Biochemist: The target is a thioredoxin from Flavobacteriaceae: MKLQMKNDFSTLRNMNLVLINSIEPECDSCKMRMPILQKVKGILGSRIEIFNLDEVSFKAFSKKFKLQSFSSLVLLANGNVIWETSAVSSKDELIQIITTHN
The starting binder is a nanobody, numbered sequentially along its chain: QVQLQESGGGLVQPGGSLRLSCAASGSSSGLISRGWYRQAPGKQREPVAISLFGGITDYAEPVKGRFTISRDNAQNKVYLQMNSLKPEDTAVYYCWLQGLSSVGGSWGQGTQVTVSS

The predicted pose of the binder on its target:
């Protein structure tokens, strides 16, 4: 049973916030952002899910959600994009955005 | 760690069809991304089809309308249905899967597809 995933996105139906991070080979932004995202996940726990998509996967994601072409970090609430950025963003900035999303 | 086993490759005439299969075993982690890539002789590995969470799919332009990615989550399998095959589809096809907690994905060993008359 644990080896089966019936619908990947349906596991997020409990209104959890989802943070989508774009990564690519030899990505300096990914290196800078990854430790920050680990700290955010450590603080927020089950209140946030963080997925790291490679360039190909993120492109497919971006087309589906009609993101701006420069976006590399995206916050979803209930399946809707509520915030997107190309910046690294600090831990405190990310936590503020995530926790003030009502 | 997820282990991947591709099957279904072979020799086929132009216009023919093949169905590739990729069986995943190992970790109990869920998957966020599934894909098929290919590498023709003398060329770089290129994406062919990708399937993400939420029913999101995307295809390389040369295969749109001819190839279909699908999955069986209960069996941990990913498929590539290849129709109307052309000689330029000749390549080694690789399965690629990424788990929920992984930064990168895992590759299969590849299966050869040869389209030749």
């Amino acid at each position: 049973m644990k080896l089966q995933m019936k619908n990947d996105f349906s596991t997020l139906r409990n209104m959890n916030l989802v943070l989508i991070n774009s990564i690519e080979p030899e990505c300096d932004s990914c290196k800078m952002r990854m430790p920050i995202l680990q700290k955010v996940k450590g603080i927020l726990g089950s209140r946030i899910e963080i997925f790291n998509l490679d360039e190909v996967s993120f492109k497919a994601f971006s087309k589906k959600f009609k993101l701006q072409s420069f976006s590399s970090l995206v916050l979803l609430a209930n399946g809707n994009v509520i915030w997107e950025t190309s910046a690294v963003s600090s831990k405190d900035e990310l936590i503020q955005i995530i926790t003030t999303h009502n | 760690q997820v282990q991947l086993q591709e099957s279904g490759g072979g020799l086929v005439q132009p216009g023919g069809s093949l169905r590739l299969s990729c069986a995943a075993s190992g970790s109990s982690s869920g998957l966020i991304s599934r894909g098929w890539y290919r590498q023709a002789p003398g060329k770089q590995r290129e994406p062919v089809a990708i399937s993400l969470f939420g029913g999101i799919t995307d295809y390389a332009e040369p295969v749109k309308g001819r190839f279909t990615i699908s999955r069986d989550n209960a069996q941990n399998k990913v498929y590539l249905q290849m129709n109307s095959l052309k000689p330029e589809d000749t390549a080694v096809y690789y399965c690629w899967l990424q788990g929920l907690s992984s930064v990168g994905g895992s590759w299969g060993q590849g299966t050869q597809v040869t389209v030749s008359s």

Where does it sit?

Structural biologist: Across the target's strand at Phe51 to Leu53, the helical stretch from Val56 to Lys64, and the N-terminal region. The binder's Phe53, in CDR2, meets a hydrophobic patch formed by target Phe9, Ile20, Phe51, Leu53 and Phe61. Every structure and binding outcome here is computed rather than measured.

Biochemist: Start with S28G in CDR1 and L52A in CDR2. Ser28 grazes target Lys2 and Leu3, while Leu52 rests on target Ser57 and Phe61. Is that likely to hurt?

Structural biologist: Yes, predicted binding falls sharply, and no reliable pose emerges. Alanine may leave a gap against the helix, and glycine may loosen CDR1.

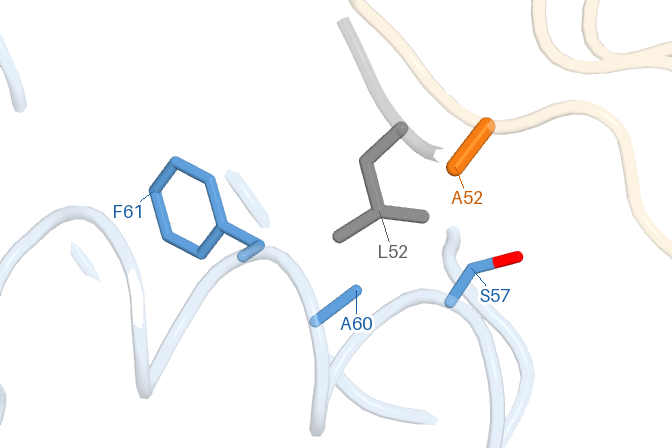
L52A near target Ser57, Ala60 and Phe61, with the old side chain gray, the new one orange and target residues blue. Each close-up shows one of several predicted models, with close polar atoms joined by dashes; the text goes by what most predictions agree on, which may be fewer bonds.

Biochemist: Would S28A with I32F bind more weakly or more strongly? Ile32, in CDR1, lies against target Phe51 and Leu53.

Structural biologist: Probably neither; the predictions are roughly equal. Phe32 contacts target Leu3 and Met5 instead, and binder Gly26 and Ala28 form backbone hydrogen bonds with target Leu3 and Gln4. These gains may just offset leaving the strand. The start remains the running best.

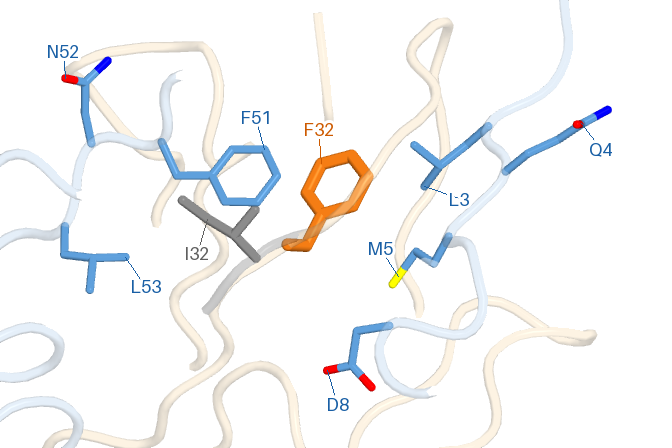
I32F with target Leu3, Met5, Phe51 and Leu53.

Biochemist: Do L31W and S33I improve binding? In CDR1, Leu31 brushes target Met5, and Ser33 hydrogen-bonds to target Ser57.

Structural biologist: No, the prediction is far worse, with no convincing placement. Isoleucine cannot make that side-chain hydrogen bond, though tryptophan's bulk could also matter.

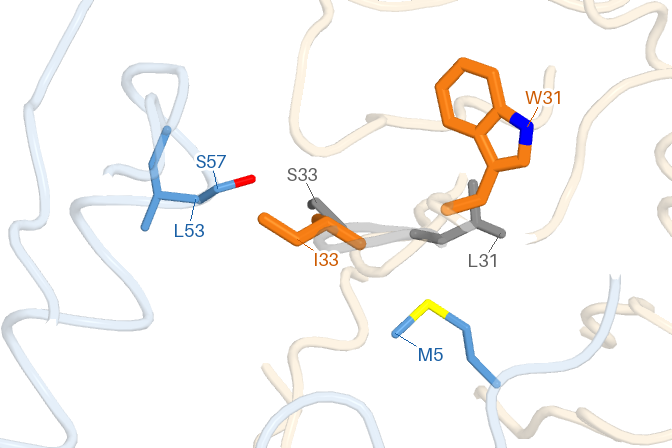
L31W and S33I laid onto the earlier pose, near target Met5, Leu53 and Ser57.

Biochemist: In CDR3, Trp96 leans on target Asp54 and Val103 on target Met34. Would W96S with V103L hurt?

Structural biologist: Yes, severely, in the model; the variant has no dependable pose. Losing the broad indole ring could remove both contact and support for the loop, but the substitutions aren't separated.

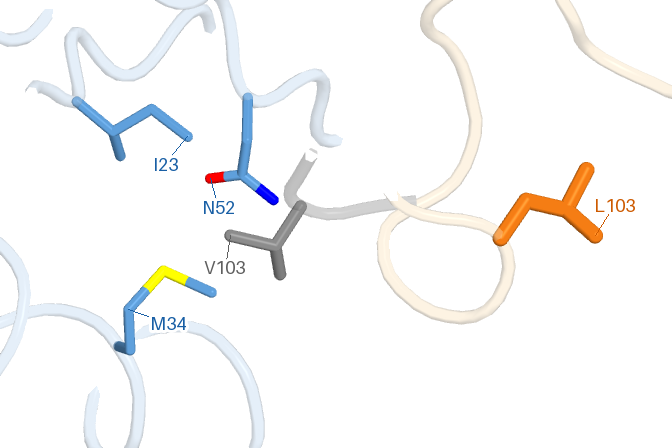
V103L laid onto the earlier pose, near target Ile23, Met34 and Asn52.

Biochemist: L31F and I32N alter that light touch on target Met5 and the contact with target Phe51 and Leu53. Weaker or stronger?

Structural biologist: Weaker, by prediction. The pose shifts: Phe31 reaches target Leu12, Asn32 only skims target Phe51, and binder Asp58 stops resting against target Lys63. A polar amide probably suits the hydrophobic strand poorly.

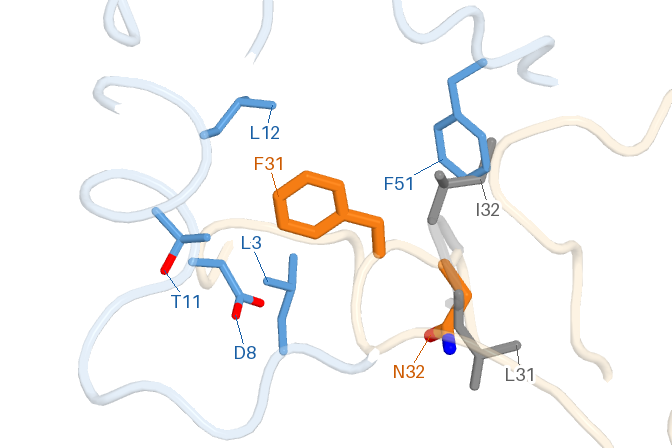
L31F and I32N near target Leu12 and Phe51, with the old binder laid onto the new pose.

Biochemist: Does S33D with Q98Y help? Ser33 bonds to target Ser57, and Gln98, in CDR3, to the backbone of target Asn52.

Structural biologist: No, computed binding is much worse, and the pose is unresolved. Aspartate may be repelled by target Asp54, or tyrosine may crowd the strand.

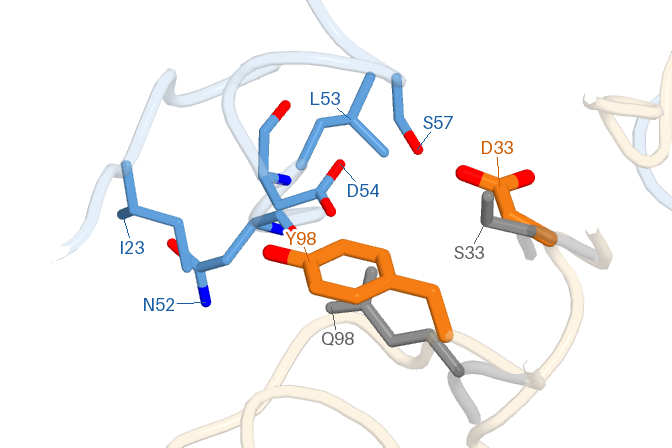
Q98Y and S33D laid onto the earlier pose, near target Asn52, Asp54 and Ser57.

Biochemist: Are G55D and Q98L likely to hurt? Gly55, in CDR2, has no consistent contact, and Gln98 has that bond to target Asn52.

Structural biologist: No, they are predicted to help, and this becomes the running best. Leu98 settles against target Leu53, and Asp55 hydrogen-bonds to target Thr11. Binder Phe53 gains a backbone bond to that threonine but leaves target Leu53 and Phe61. Hydrophobic cover on the strand and polar anchoring of CDR2 could both contribute.

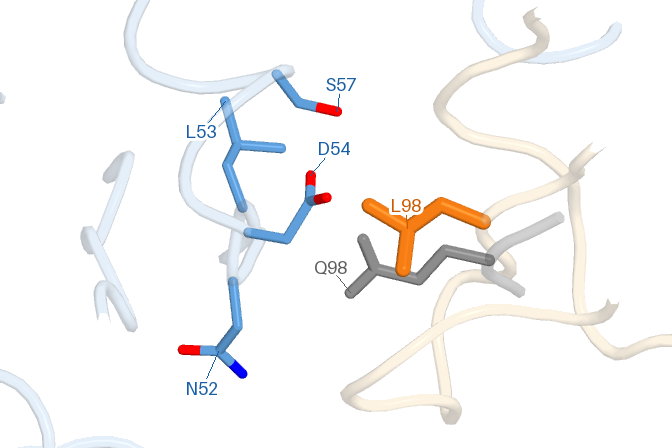
Q98L with target Asn52, Leu53, Asp54 and Ser57.

Biochemist: Would S28I with G30S be weaker or stronger than that? Ser28 grazes target Leu3, and Gly30 target Met5 and Phe9.

Structural biologist: Weaker, the model suggests. Neither new residue keeps a contact. Binder Arg34 loses a salt bridge to target Asp8, and binder Asn76 leaves target Leu3, so CDR1 may be sitting differently.

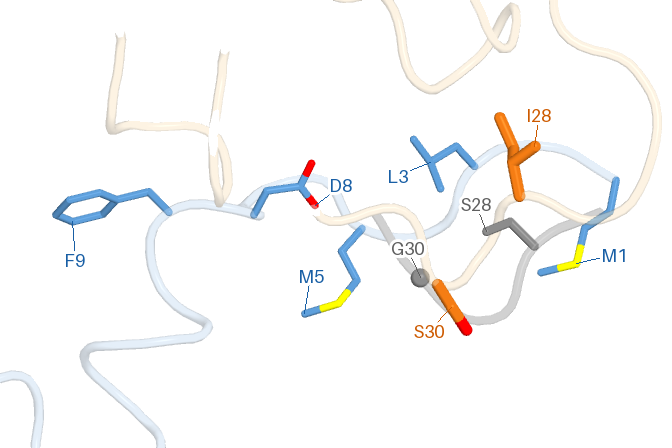
S28I and G30S near target Leu3, Met5, Asp8 and Phe9.

Biochemist: Do I32L and D55Y improve things? Ile32 contacts target Phe51, and Asp55 bonds to target Thr11.

Structural biologist: No, predicted binding drops steeply, without a trustworthy pose. Tyrosine may be too large for this turn, and leucine's different branching may fit the strand less well.

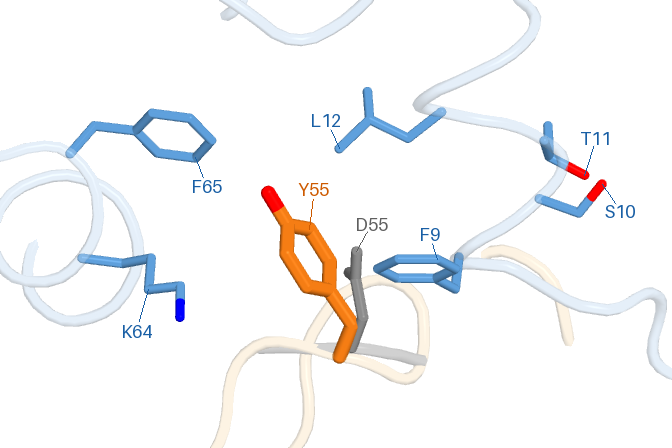
D55Y near target Phe9, Thr11, Lys64 and Phe65.

Biochemist: Is R34M with L52V likely to hurt? Arg34, in CDR1, pairs with target Asp8, and Leu52 touches target Leu53, Ser57 and Phe61.

Structural biologist: No, predicted binding improves, giving a new running best. Met34 lies against target Met5, as do binder Arg71 and Asn73. Val52 keeps only target Ser57, while binder Phe53 regains target Leu53. Perhaps methionine supplies a hydrophobic partner while valine makes room for the ring; neither can be credited alone.

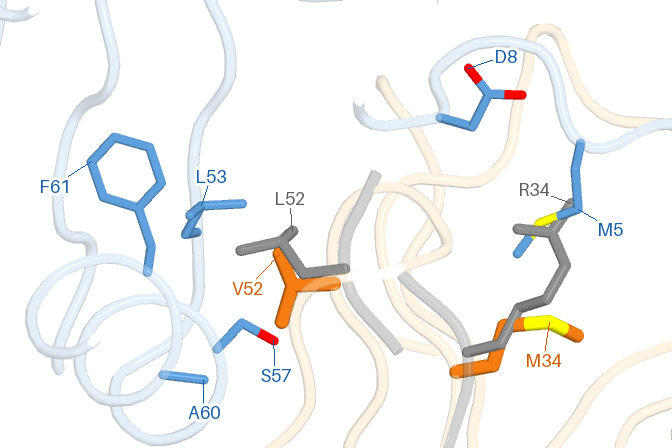
L52V and R34M with target Met5, Asp8, Leu53 and Ser57.

Biochemist: In that design, Leu31 contacts target Leu3 and Met5, and Asp55 rests on target Phe9. Is L31W with D55E weaker or stronger?

Structural biologist: Roughly equal in the prediction, so neither is kept. Trp31 holds target Met5 and Glu55 holds target Phe9, although binder Met34 and Phe53 each lose a contact. Tryptophan fits here, which hints that S33I was the earlier problem, albeit in a different background.

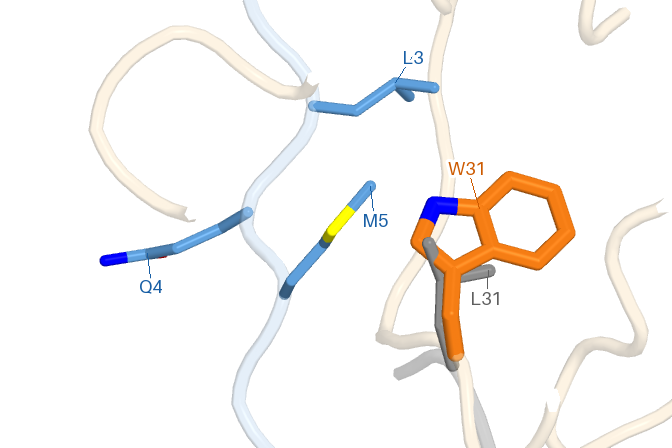
L31W with target Leu3, Gln4 and Met5.

Biochemist: Do S101R and V103G help? In CDR3, Ser101 has no regular partner, and Val103 now touches target Ile23.

Structural biologist: No, computed binding stays about the same, and the running best stands. Neither new residue engages the target, suggesting this part of the loop contributes little.

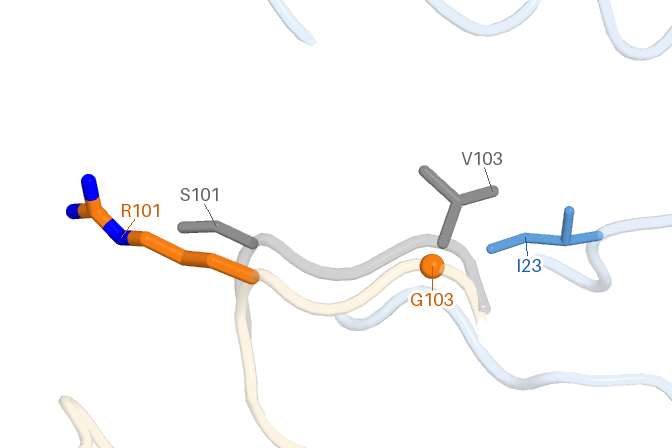
V103G and S101R near target Ile23.

Biochemist: Would G30R with F53P hurt? Gly30 brushes target Gln4. Phe53 contacts target Asn7, Asp8, Phe9, Leu12, Ile20, Phe51 and Leu53, with a backbone hydrogen bond to Phe9.

Structural biologist: Yes, heavily, by prediction, and no credible pose remains. Proline lacks both the aromatic ring and a backbone NH, and it restricts the loop. That is the likelier cause, though arginine may add crowding.

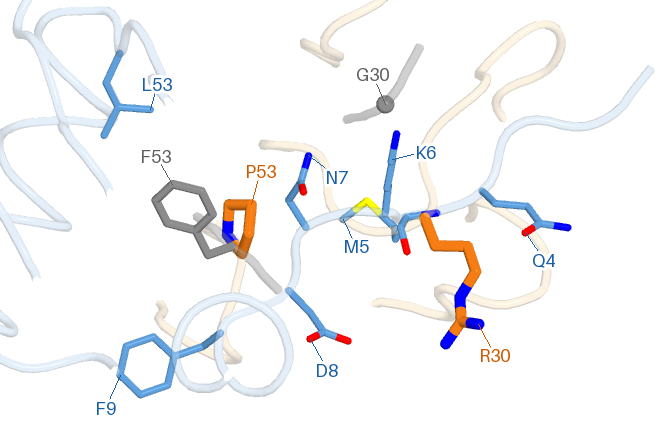
F53P and G30R laid onto the earlier pose, near target Gln4, Asp8, Phe9 and Leu53.

Biochemist: Is G54V with S101R weaker or stronger? Gly54, in CDR2, skims target Asn7 and Asp8, while Ser101 is unengaged.

Structural biologist: Predicted to be weaker. Val54 presses on target Asp8, Arg101 finds no partner, and binder Arg71 leaves target Met5. Since S101R was tolerated alongside V103G, I suspect valine, which may crowd or strain the turn.

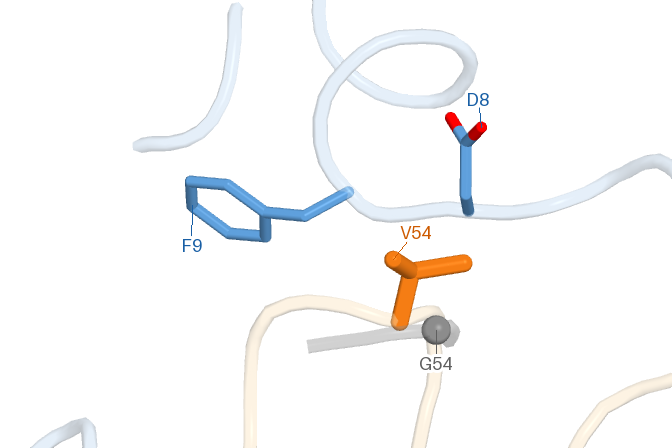
G54V with target Asp8 and Phe9.

Biochemist: Do S28V and D55V improve binding? Ser28 lightly touches target Leu3, and Asp55 meets target Phe9.

Structural biologist: No, modelled binding is worse. Neither valine holds a contact, and binder Met34 and Asn73 lose target Met5. Branching next to the backbone may suit these loop positions poorly.

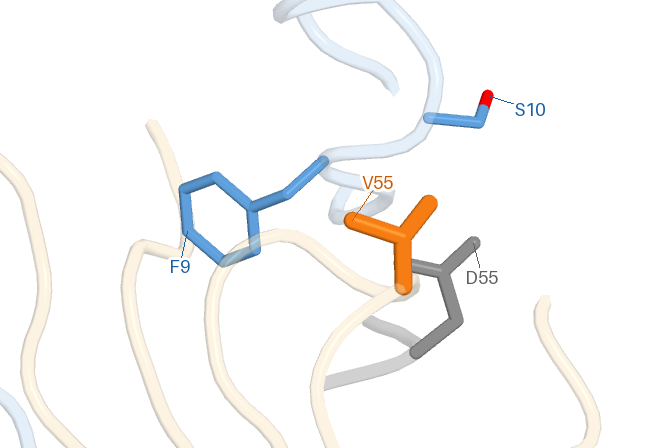
D55V near target Phe9 and Ser10.

Biochemist: Are G26N and L98R likely to hurt? Gly26, in CDR1, grazes the target's first three residues, and Leu98 covers target Leu53.

Structural biologist: Yes, the prediction worsens. Arg98 bonds to the backbone of target Asn52 instead, Asn26 just reaches target Lys2, and binder Val2 leaves target Leu3. Glutamine made a similar bond, so hydrophobic contact seems more useful at 98.

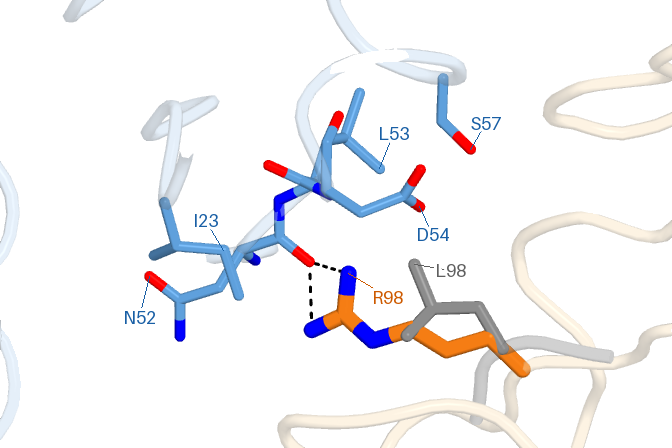
L98R with target Asn52, Leu53 and Asp54.

Biochemist: Is V52N with V103A weaker or stronger? Val52 sits against target Ser57, and Val103 against target Ile23.

Structural biologist: Far weaker in the model, with no settled pose. Position 103 tolerated glycine, so suspicion falls on asparagine, whose amide may be partly buried without partners.

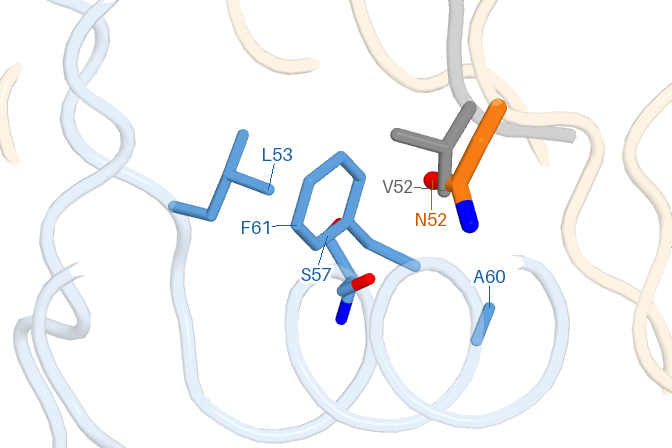
V52N laid onto the earlier pose, near target Leu53, Ser57 and Phe61.

Biochemist: Does F53T with D55M help? Phe53 fills the hydrophobic patch, and Asp55 lies beside target Phe9.

Structural biologist: No, predicted binding is much poorer, and the binder can't be placed reliably. Threonine is probably too small and polar to replace the ring, though methionine may share the blame.

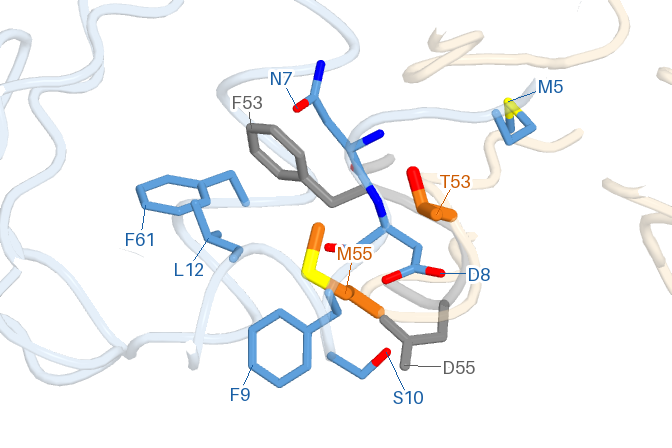
F53T and D55M laid onto the earlier pose, near target Asp8, Phe9, Leu12 and Phe61.

Biochemist: Which design is best overall?

Structural biologist: The one carrying R34M, L52V, G55D and Q98L: QVQLQESGGGLVQPGGSLRLSCAASGSSSGLISMGWYRQAPGKQREPVAISVFGDITDYAEPVKGRFTISRDNAQNKVYLQMNSLKPEDTAVYYCWLLGLSSVGGSWGQGTQVTVSS

It is predicted to bind far better than the start, with moderate confidence in the interface.

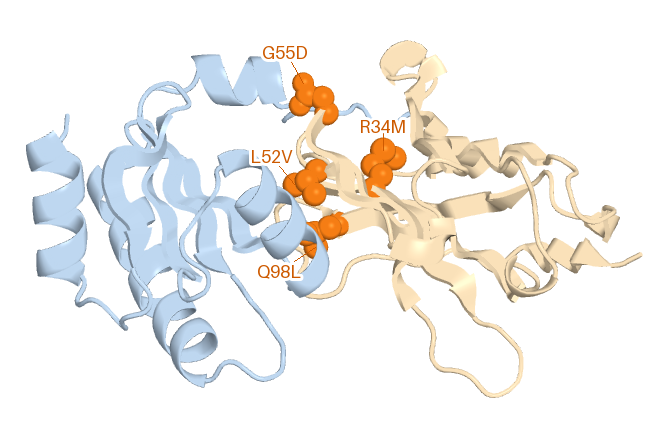
The final complex, with the target pale blue, the binder pale orange and side chains that differ from the start as orange spheres.

Biochemist: So what does this target want from a binder?

Structural biologist: The predictions favor an aromatic anchor at binder position 53, covering target Phe9, Leu12, Ile20, Phe51 and Leu53. Around it they favor nonpolar side chains: Ile32, Leu98 and Leu100 on the target's strand, Met34 on target Met5, and valine or leucine at 52 against the helix. The turn seems to prefer glycine at 54 and an acidic residue at 55.

The best model also keeps binder Ser33 bonded to target Ser57, Trp96 against target Asp54, and salt bridges from binder Asp58 and Arg71 to target Lys63 and Asp8. Binder Tyr37, Pro47 and Ile50 surround target Val56. Positions 31, 101 and 103 look more forgiving.

The predictions argue against replacing binder Phe53, Ser33 or Trp96, putting polar side chains at 32, 52 or 98, or adding branched ones at 28, 54 or 55. Because the substitutions came in pairs, each single-position preference remains an inference.